Interviewer: The target is translation initiation factor IF-3 from Actinomycetes, with this sequence: MEVAPKAKPPVCKIMDYGKYRYEQDQKARAARRNQQQTVVKEQKFRPKIDDHDYETKKGNVVRFLEKGSKVKVTIMFRGREQSRPELGLNMLARLADDVADVGTVQSKPKQDGRNMTMVLGPIRKGKK

The starting nanobody, numbered sequentially along its chain, is: EVQLVESGGGLVQAGGSLRLSCVASGITKTRSFLAWYRQPPGNERDWVATIFRQDLVYADSVKGRFTVSRDNAKNTLYLQMNSLEPEDTATYYCWDTRNEIWGQGTLVTVSS

The predicted pose of the binder on its target:
């Protein structure tokens, strides 16, 4: 739908038929070597979200980041909310601050029509 | 408790410049996100700009004319307004997104 400014494309691609993705799986892991493979999860929010739903979705974001995934955070505007970008910015700022221990902003919020998208990347703990 | 105090408003002629300050005081979490809003006479508050971490995001109506900056040592947010137009006349407010607290506002009047 909306296309975020890309640093890296998503890697989740079908690979299915008789060939066990052997090549796809090897490519995904080997190409990234010690570098985390770019797996992008998506978490959607409404600009006006109650605290309970917010905490649930934040929990998902935290879990994705802890597992090494990037998270595409999408604010979905409806109706006249599209002319109020600050509604999305406020929510994204809250989220970015709340998850700062496990993630960092890799792509700034950008609004494209009905969606505002930010990308969070994991903060890797040293493997050594 | 956080308190926000705006200052720097006043009367200025069209084409002029003005710098507003917002001082945050009181006990607060250090990662508050601050924004500028304005309320033209008889109208609702309009968003002007937000500091998002290290980044600045502006409303289209002020891009290129307004600049936000921050002095974290002084807990102060600034709004530099250039090329002012009469429609910029408004009471300008600082907003702390995290604590949902408004300042009391500072009036800017831009005359023709």
């Amino acid at each position: 739908m909306e296309v975020a400014p890309k640093a890296k494309p998503p890697v989740c691609k079908i690979m299915d038929y008789g060939k066990y993705r052997y090549e796809q799986d090897q490519k995904a892991r080997a190409a990234r070597r010690n570098q985390q493979q770019t797996v992008v999860k998506e978490q959607k929010f409404r600009p006006k979200i109650d605290d309970h739903d917010y905490e649930t979705k934040k929990g998902n974001v935290v879990r994705f980041l802890e597992k090494g995934s990037k998270v595409k955070v999408t604010i979905m505007f409806r109706g006249r909310e599209q002319s109020r970008p600050e509604l999305g910015l406020n929510m994204l700022a809250r989220l970015a601050d709340d998850v700062a221990d496990v993630g960092t902003v890799q792509s700034k919020p950008k609004q494209d029509g009905r969606n505002m998208t930010m990308v969070l990347g994991p903060i890797r703990k040293g493997k050594k | 408790e956080v308190q926000l105090v705006e200052s720097g408003g006043g009367l200025v002629q069209a084409g002029g410049s003005l710098r507003l300050s917002c001082v945050a005081s009181g006990i607060t979490k250090t990662r508050s996100f601050l924004a500028w809003y304005r309320q033209p006479p008889g109208n609702e508050r309009d968003w002007v700009a937000t500091i998002f971490r290290q980044d600045l995001v502006y409303a289209d109506s002020v891009k290129g004319r307004f600049t936000v900056s921050r002095d974290n040592a002084k807990n102060t947010l600034y709004l530099q307004m250039n090329s002012l137009e009469p429609e910029d006349t408004a009471t300008y407010y600082c907003w702390d997104t995290r604590n949902e607290i408004w300042g009391q506002g500072t009036l800017v009047t831009v005359s023709s």

Designer: Every structure and outcome here is a computed prediction, and none is an experimental measurement.

Interviewer: What does D55N, in the binder's CDR2, do?

Designer: It is predicted to be neutral. Asn55 lies against target Lys108, but the starting design has no reliable placement on the target, so there are no earlier contacts to compare. The parent sequence keeps Asp55.

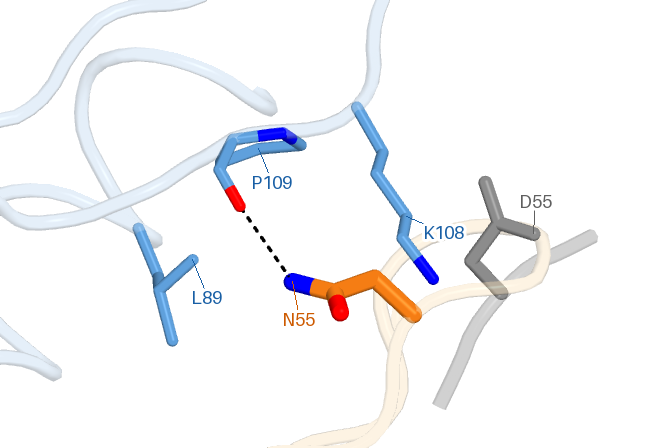
D55N with target Leu89, Lys108 and Pro109, showing the old side chain in gray, the new in orange and target residues in blue. Each close-up shows one of several predicted models, with close polar atoms joined by dashes; the text goes by what most predictions agree on, which may be fewer bonds.

Interviewer: What about F52N in CDR2 together with W95I in CDR3?

Designer: Predicted affinity is lower, and both mutations are dropped. Two aromatic rings are removed, but neither this variant nor the parent sequence docks convincingly, so contacts cannot explain the result.

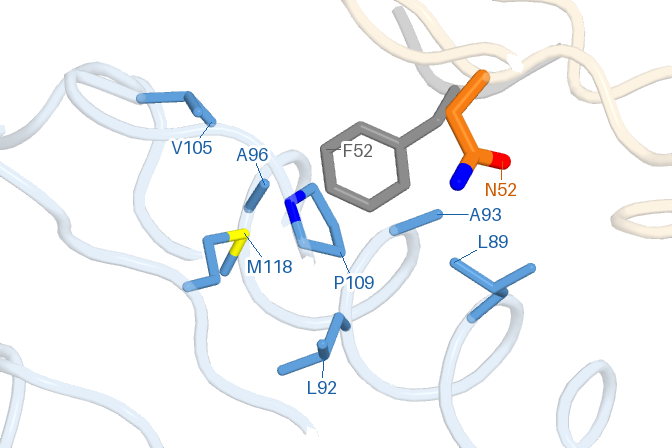
F52N, with target residues including Leu92, Ala93 and Val105.

Interviewer: And F33Y, in CDR1?

Designer: Predicted affinity is much higher. The binder now takes up a definite position, with Tyr33 resting on the target's helical residues Ala93, Ala96 and Asp97. Tyrosine adds only a hydroxyl, which may suit a spot where small nonpolar side chains meet an acid. This variant becomes the parent sequence.

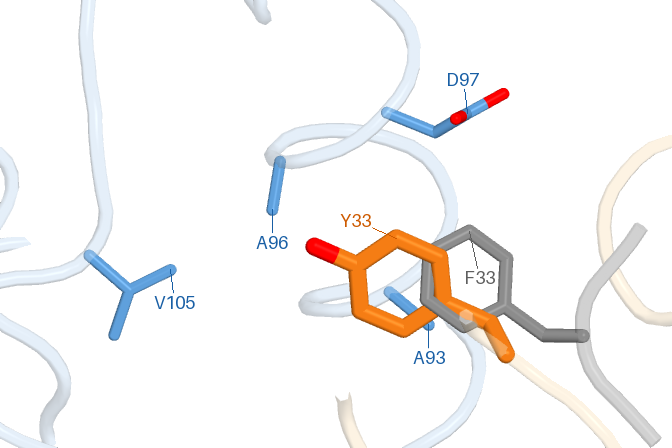
F33Y with target Ala93, Ala96, Asp97 and Val105.

Interviewer: How does F52K fare alongside R98L in CDR3?

Designer: The pair is predicted to be strongly deleterious. In the parent sequence, binder Phe52 sits among target Leu92, Ala93, Val105, Pro109 and Met118, while binder Arg98 forms a salt bridge with target Asp97. The variant has no dependable placement. Putting a charge into a hydrophobic patch and removing a charge pair could each be responsible.

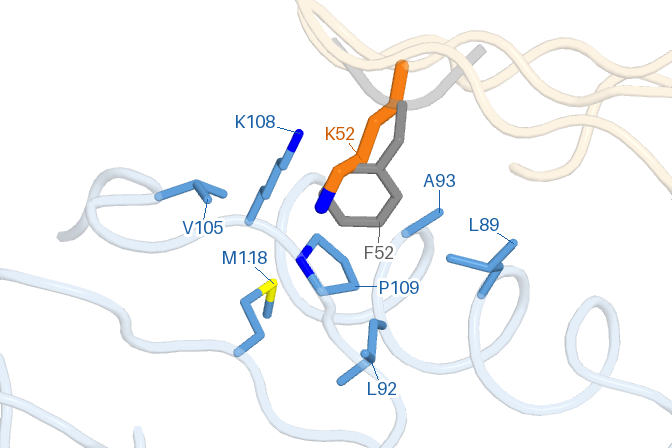
F52K laid onto the earlier design's pose, with target residues including Leu92, Val105 and Met118.

Interviewer: What happens with Y33M plus R53L in CDR2?

Designer: Predicted affinity is much lower. Met33 reaches only target Ala93, giving up the ring's contacts with Ala96 and Asp97, whereas Leu53 touches target Val105 as the arginine does. That points toward the loss of tyrosine, though the pairing cannot prove it.

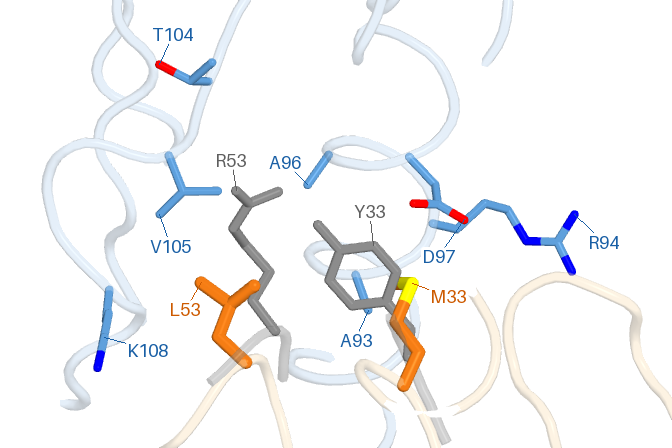
Y33M and R53L, with target residues including Ala93, Asp97 and Val105.

Interviewer: And F52L by itself?

Designer: It is predicted to be strongly deleterious, and the binder no longer settles convincingly on the target. Leucine is still nonpolar, so hydrophobicity alone seems insufficient. The patch around target Leu92, Val105 and Met118 probably favors the size and flatness of a phenyl ring.

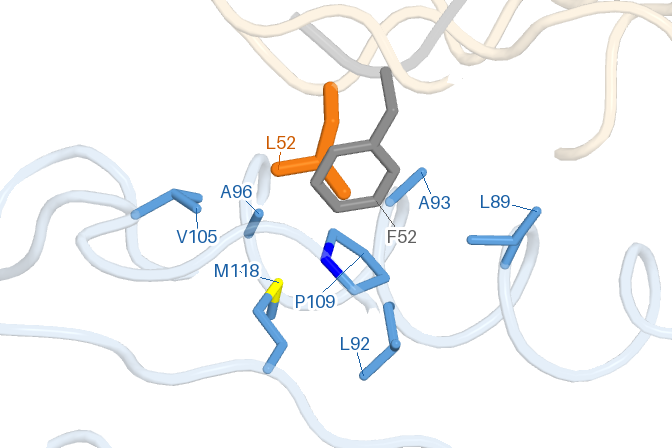
F52L, with target residues including Leu92, Val105 and Met118.

Interviewer: What do T50W and F52W do together in CDR2?

Designer: They make predicted affinity much lower. Trp50 keeps the threonine's contact with target Leu89 and adds Ala93. Trp52 leaves target Leu92, Pro109 and Met118, picking up Ala96 and a hydrogen bond to Asp97. The binder shifts, and its Tyr37 loses a hydrogen bond to target Asn90 while its Arg53 leaves target Val105. The two bulky rings may not fit the original arrangement.

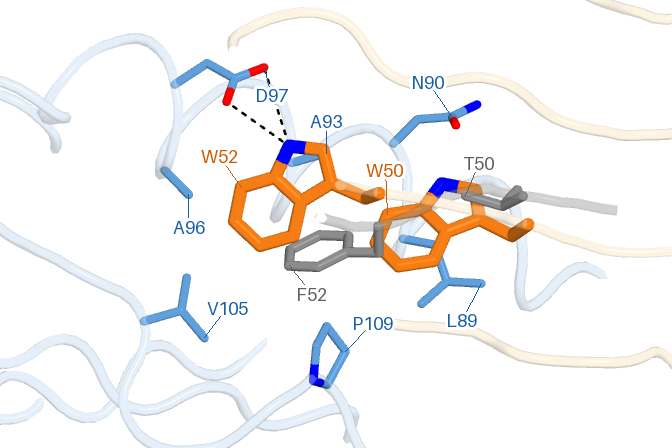
F52W and T50W, with target residues including Leu89, Ala93 and Asp97.

Interviewer: How about T50S with D55E?

Designer: This variant is predicted to be strongly deleterious. Ser50, lacking threonine's methyl group, loses target Leu89, while Glu55 preserves the aspartate's salt bridge to target Lys108. Binder Trp95 and Thr97 gain hydrogen bonds to target Asn90, but binder Arg98 loses its salt bridge to target Asp97. The losses may outweigh the gains, though neither mutation can be singled out.

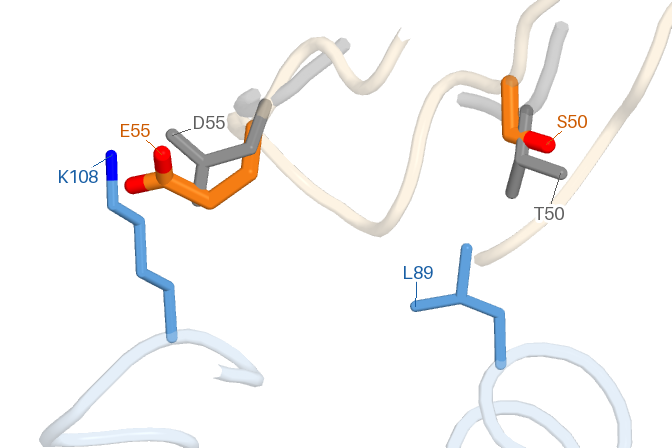
D55E and T50S with target Leu89 and Lys108.

Interviewer: What is the effect of D55V?

Designer: Predicted affinity is about the same. Val55 trades the salt bridge for nonpolar contact with target Val105, Lys108 and Pro109. Binder Phe52 gains target Ala96, and binder Arg53 leaves target Val105 to hydrogen-bond with the backbone of Ala96 and Gly103. The bond from binder Tyr37 to target Asn90 disappears. These changes seem to cancel, and Asp55 stays.

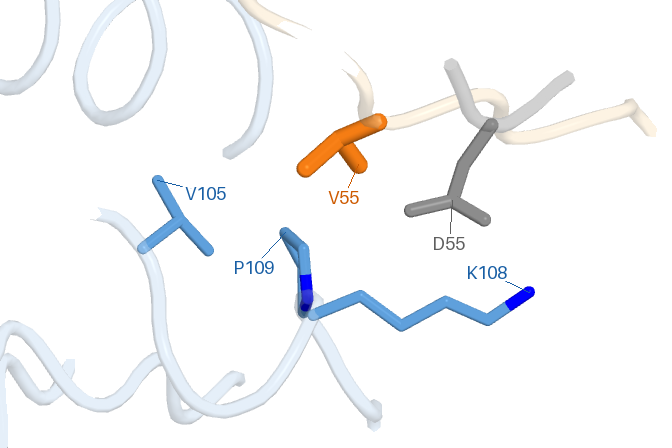
D55V with target Val105, Lys108 and Pro109.

Interviewer: And W95L, in CDR3?

Designer: It is predicted to be deleterious. Neither tryptophan nor leucine holds a consistent contact with the target, so the interface offers no direct explanation. The binder's Trp95 might help support its own loop.

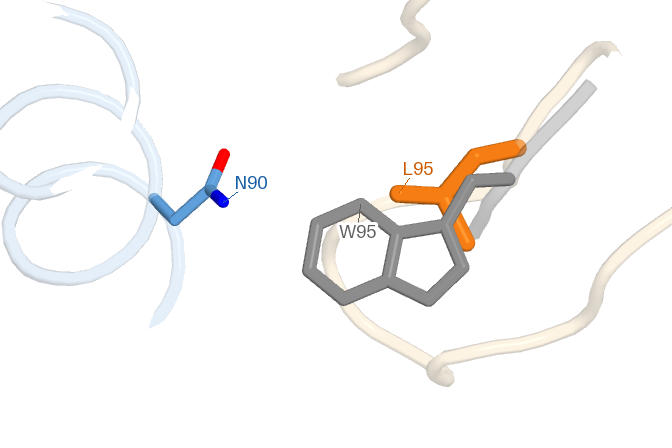
W95L with target Asn90.

Interviewer: What does D55L give?

Designer: Much lower predicted affinity. Leu55 touches target Lys108 and Pro109 without the salt bridge, and binder Thr50 comes away from target Leu89. Valine gives up the same charge at no apparent cost, so shape is the likelier problem: leucine misses target Val105 and may disturb neighboring packing.

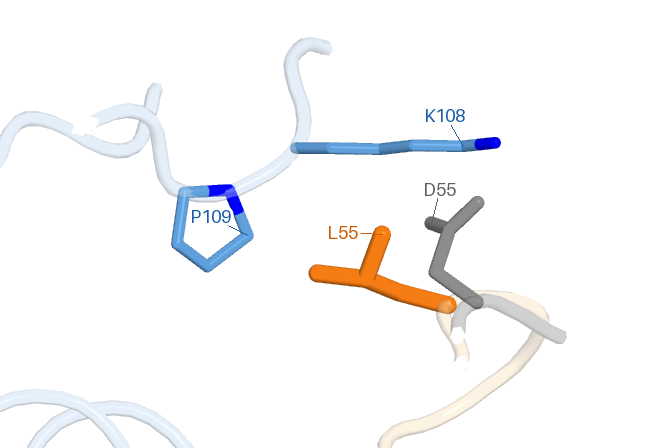
D55L with target Lys108 and Pro109.

Interviewer: How does W95K compare with the parent sequence?

Designer: Its predicted affinity is much lower. Lys95 makes no lasting target contact either, but other binder residues change. Tyr33 gains a hydrogen bond to target Asp97 while leaving Ala93, Tyr37 loses its bond to target Asn90, and Arg98 loses its salt bridge. Position 95 appears to matter indirectly.

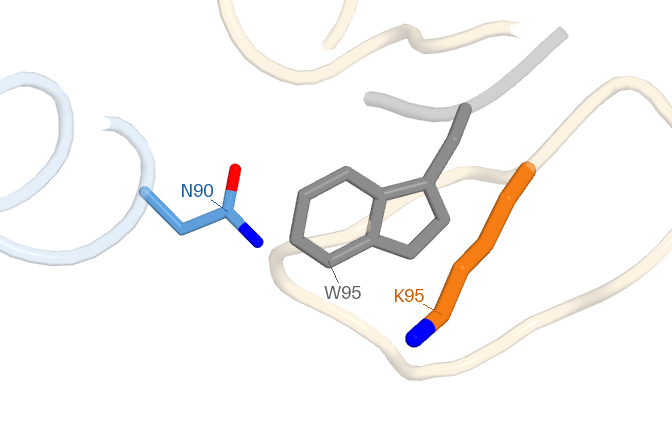
W95K with target Asn90.

Interviewer: What about Y33W combined with F52L?

Designer: The combination is predicted to be strongly deleterious. No reliable docking remains once both rings that meet target Ala93 are replaced. F52L does similar damage alone, so this says little about tryptophan at binder position 33.

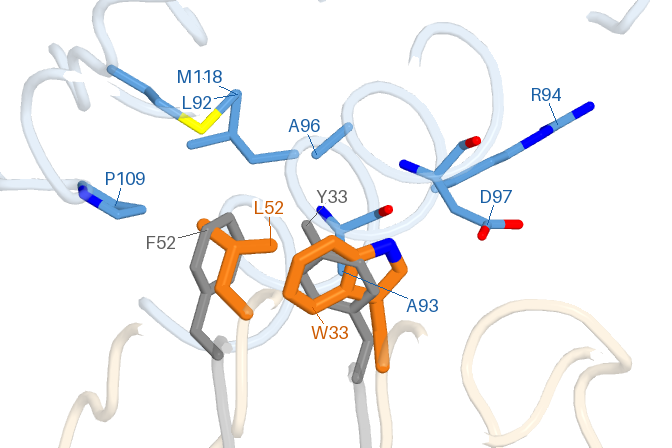
F52L and Y33W, with target residues including Leu92, Ala93 and Asp97.

Interviewer: And D55W?

Designer: Predicted affinity is higher. Trp55 gives up the salt bridge but spreads across target Val105, Ser107 and Lys108. Its broad ring plausibly covers this stretch of strand and loop, including the lysine's hydrocarbon stem, in a way that valine and leucine cannot. The parent sequence now carries F33Y and D55W.

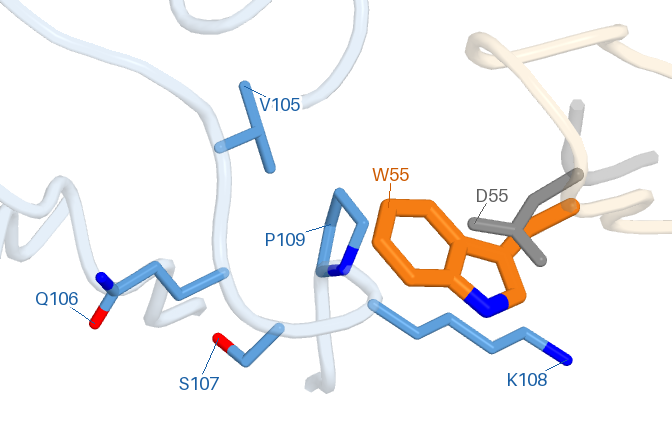
D55W with target Val105, Gln106, Ser107, Lys108 and Pro109.

Interviewer: What does L56P do, next door in CDR2?

Designer: It is predicted to be neutral. Binder Leu56 hydrogen-bonds to target Lys108 through its backbone, while Pro56 only grazes that residue. The bond seems dispensable, or perhaps proline's rigidity compensates for it. Leu56 is retained.

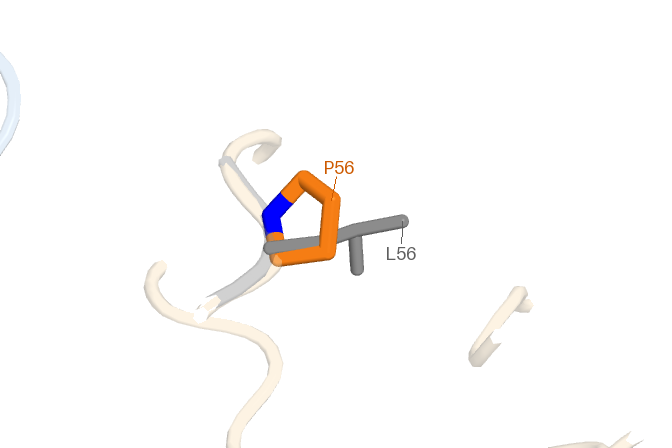
L56P, with no target residue near enough to be drawn.

Interviewer: How does F52I turn out?

Designer: Predicted affinity is much lower. Ile52 keeps target Leu92 and Ala93 but loses Val105, Pro109 and Met118. Binder Arg53 gains a hydrogen bond to the backbone of target Ala96, and binder Trp55 reaches target Pro109, apparently without making up the difference. The shorter, branched side chain seems unable to span from the helix to the strands.

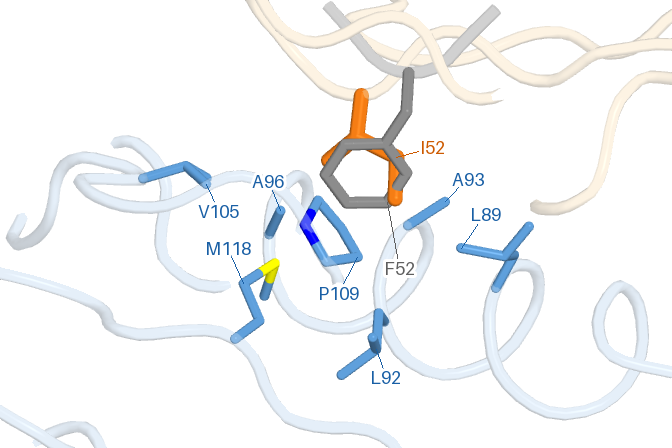
F52I, with target residues including Leu92, Ala93, Val105 and Met118.

Interviewer: What about Y33E with T97V in CDR3?

Designer: Together they are predicted to be strongly deleterious. Glu33 touches target Ala93, as the tyrosine does, but brings a negative charge close to target Asp97. Binder Val97 still meets target Asn90, though without threonine's hydroxyl. Charge repulsion is a plausible cause, but either mutation could contribute.

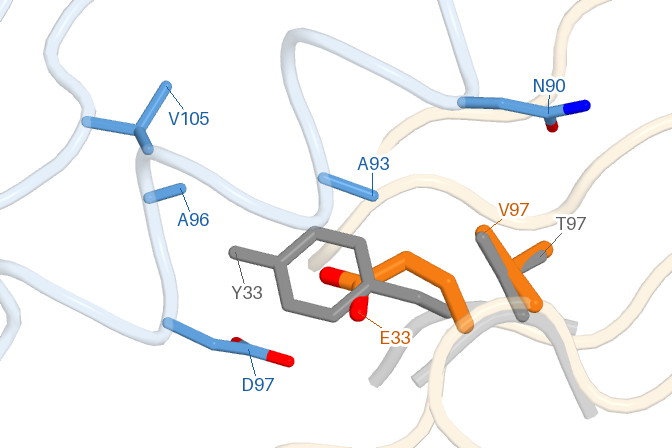
Y33E and T97V, with target residues including Asn90, Ala93 and Asp97.

Interviewer: And T97S alone?

Designer: Predicted affinity is much lower. Binder Ser97 hydrogen-bonds to target Asn90, where threonine rests against it. Binder Ser32 gains a hydrogen bond to target Asp97, and binder Tyr33 gains target Leu89 and Asn90. However, the binder's framework Trp47 loses target Leu89, and its Phe52 loses target Val105. Removing one methyl group seems to unsettle hydrophobic contacts elsewhere.

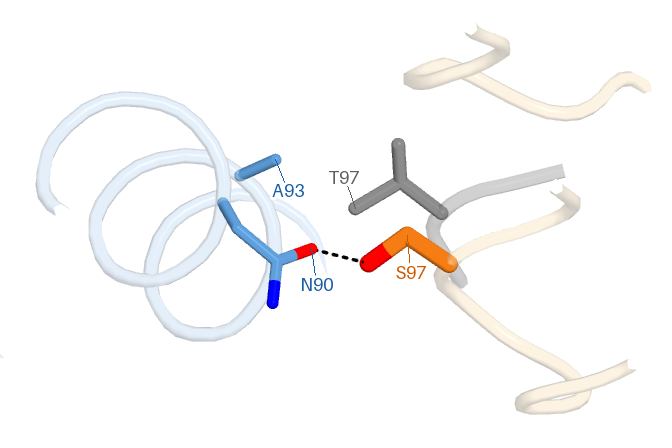
T97S with target Asn90 and Ala93.

Interviewer: What comes of S32N in CDR1 with R53L?

Designer: The pair is predicted to be beneficial, and both mutations join the parent sequence. Neither serine nor asparagine at binder position 32 consistently touches the target, and Leu53 meets target Val105 as arginine does. Leucine may suit that nonpolar neighbor better, but the contacts do not explain the gain or assign the credit. The result does add suspicion to Y33M in the earlier pairing with R53L.

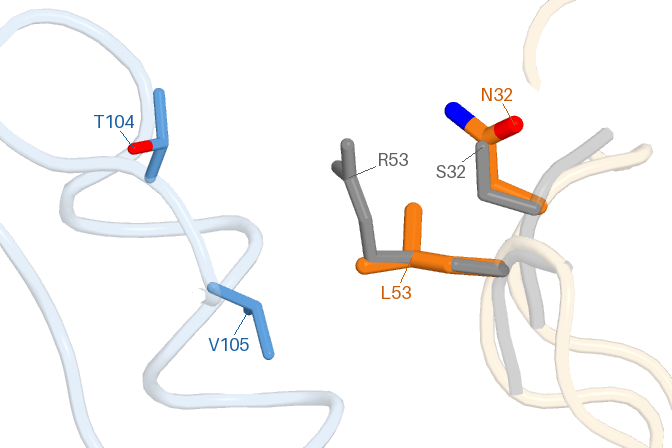
R53L and S32N with target Thr104 and Val105.

Interviewer: Which design is the best overall?

Designer: The one carrying S32N, F33Y, R53L and D55W. Its predicted affinity is much higher than the starting design's, and its interface is modelled with confidence. Its sequence is: EVQLVESGGGLVQAGGSLRLSCVASGITKTRNYLAWYRQPPGNERDWVATIFLQWLVYADSVKGRFTVSRDNAKNTLYLQMNSLEPEDTATYYCWDTRNEIWGQGTLVTVSS

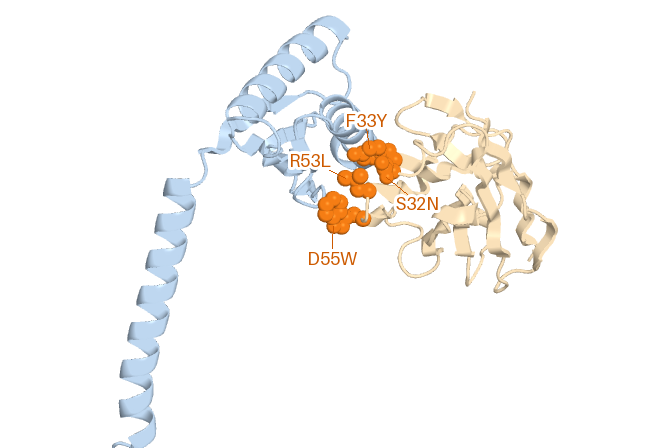
The whole final complex, with the target in pale blue, the binder in pale orange and side chains that differ from the start as orange spheres.

Interviewer: So what does this target want from a binder?

Designer: The predictions favor aromatic rings of particular shapes. Binder Phe52 spans the hydrophobic patch of target Leu92, Ala93, Val105, Pro109 and Met118. Binder Tyr33 lies on the target helix at Ala93 and Asp97, and binder Trp55 covers target Val105, Ser107 and Lys108.

Around them, the binder's Trp47, Thr50 and Val57 offer nonpolar surface to target Leu89, its Thr97 sits against target Asn90, and its Arg98 supplies a positive charge for target Asp97 and Asp98. Asn32 and Leu53 in the binder are favored as a pair.

The predictions argue against aliphatic replacements at binder position 52, leucine at 55, serine at 97, and replacing Trp95 even though it has no steady hold on the target. With less certainty, because the mutations come in pairs, they also disfavor an acid at 33, a polar side chain at 52, and tryptophans at both 50 and 52. Throughout, close shape matching appears to count for more than added hydrogen bonds.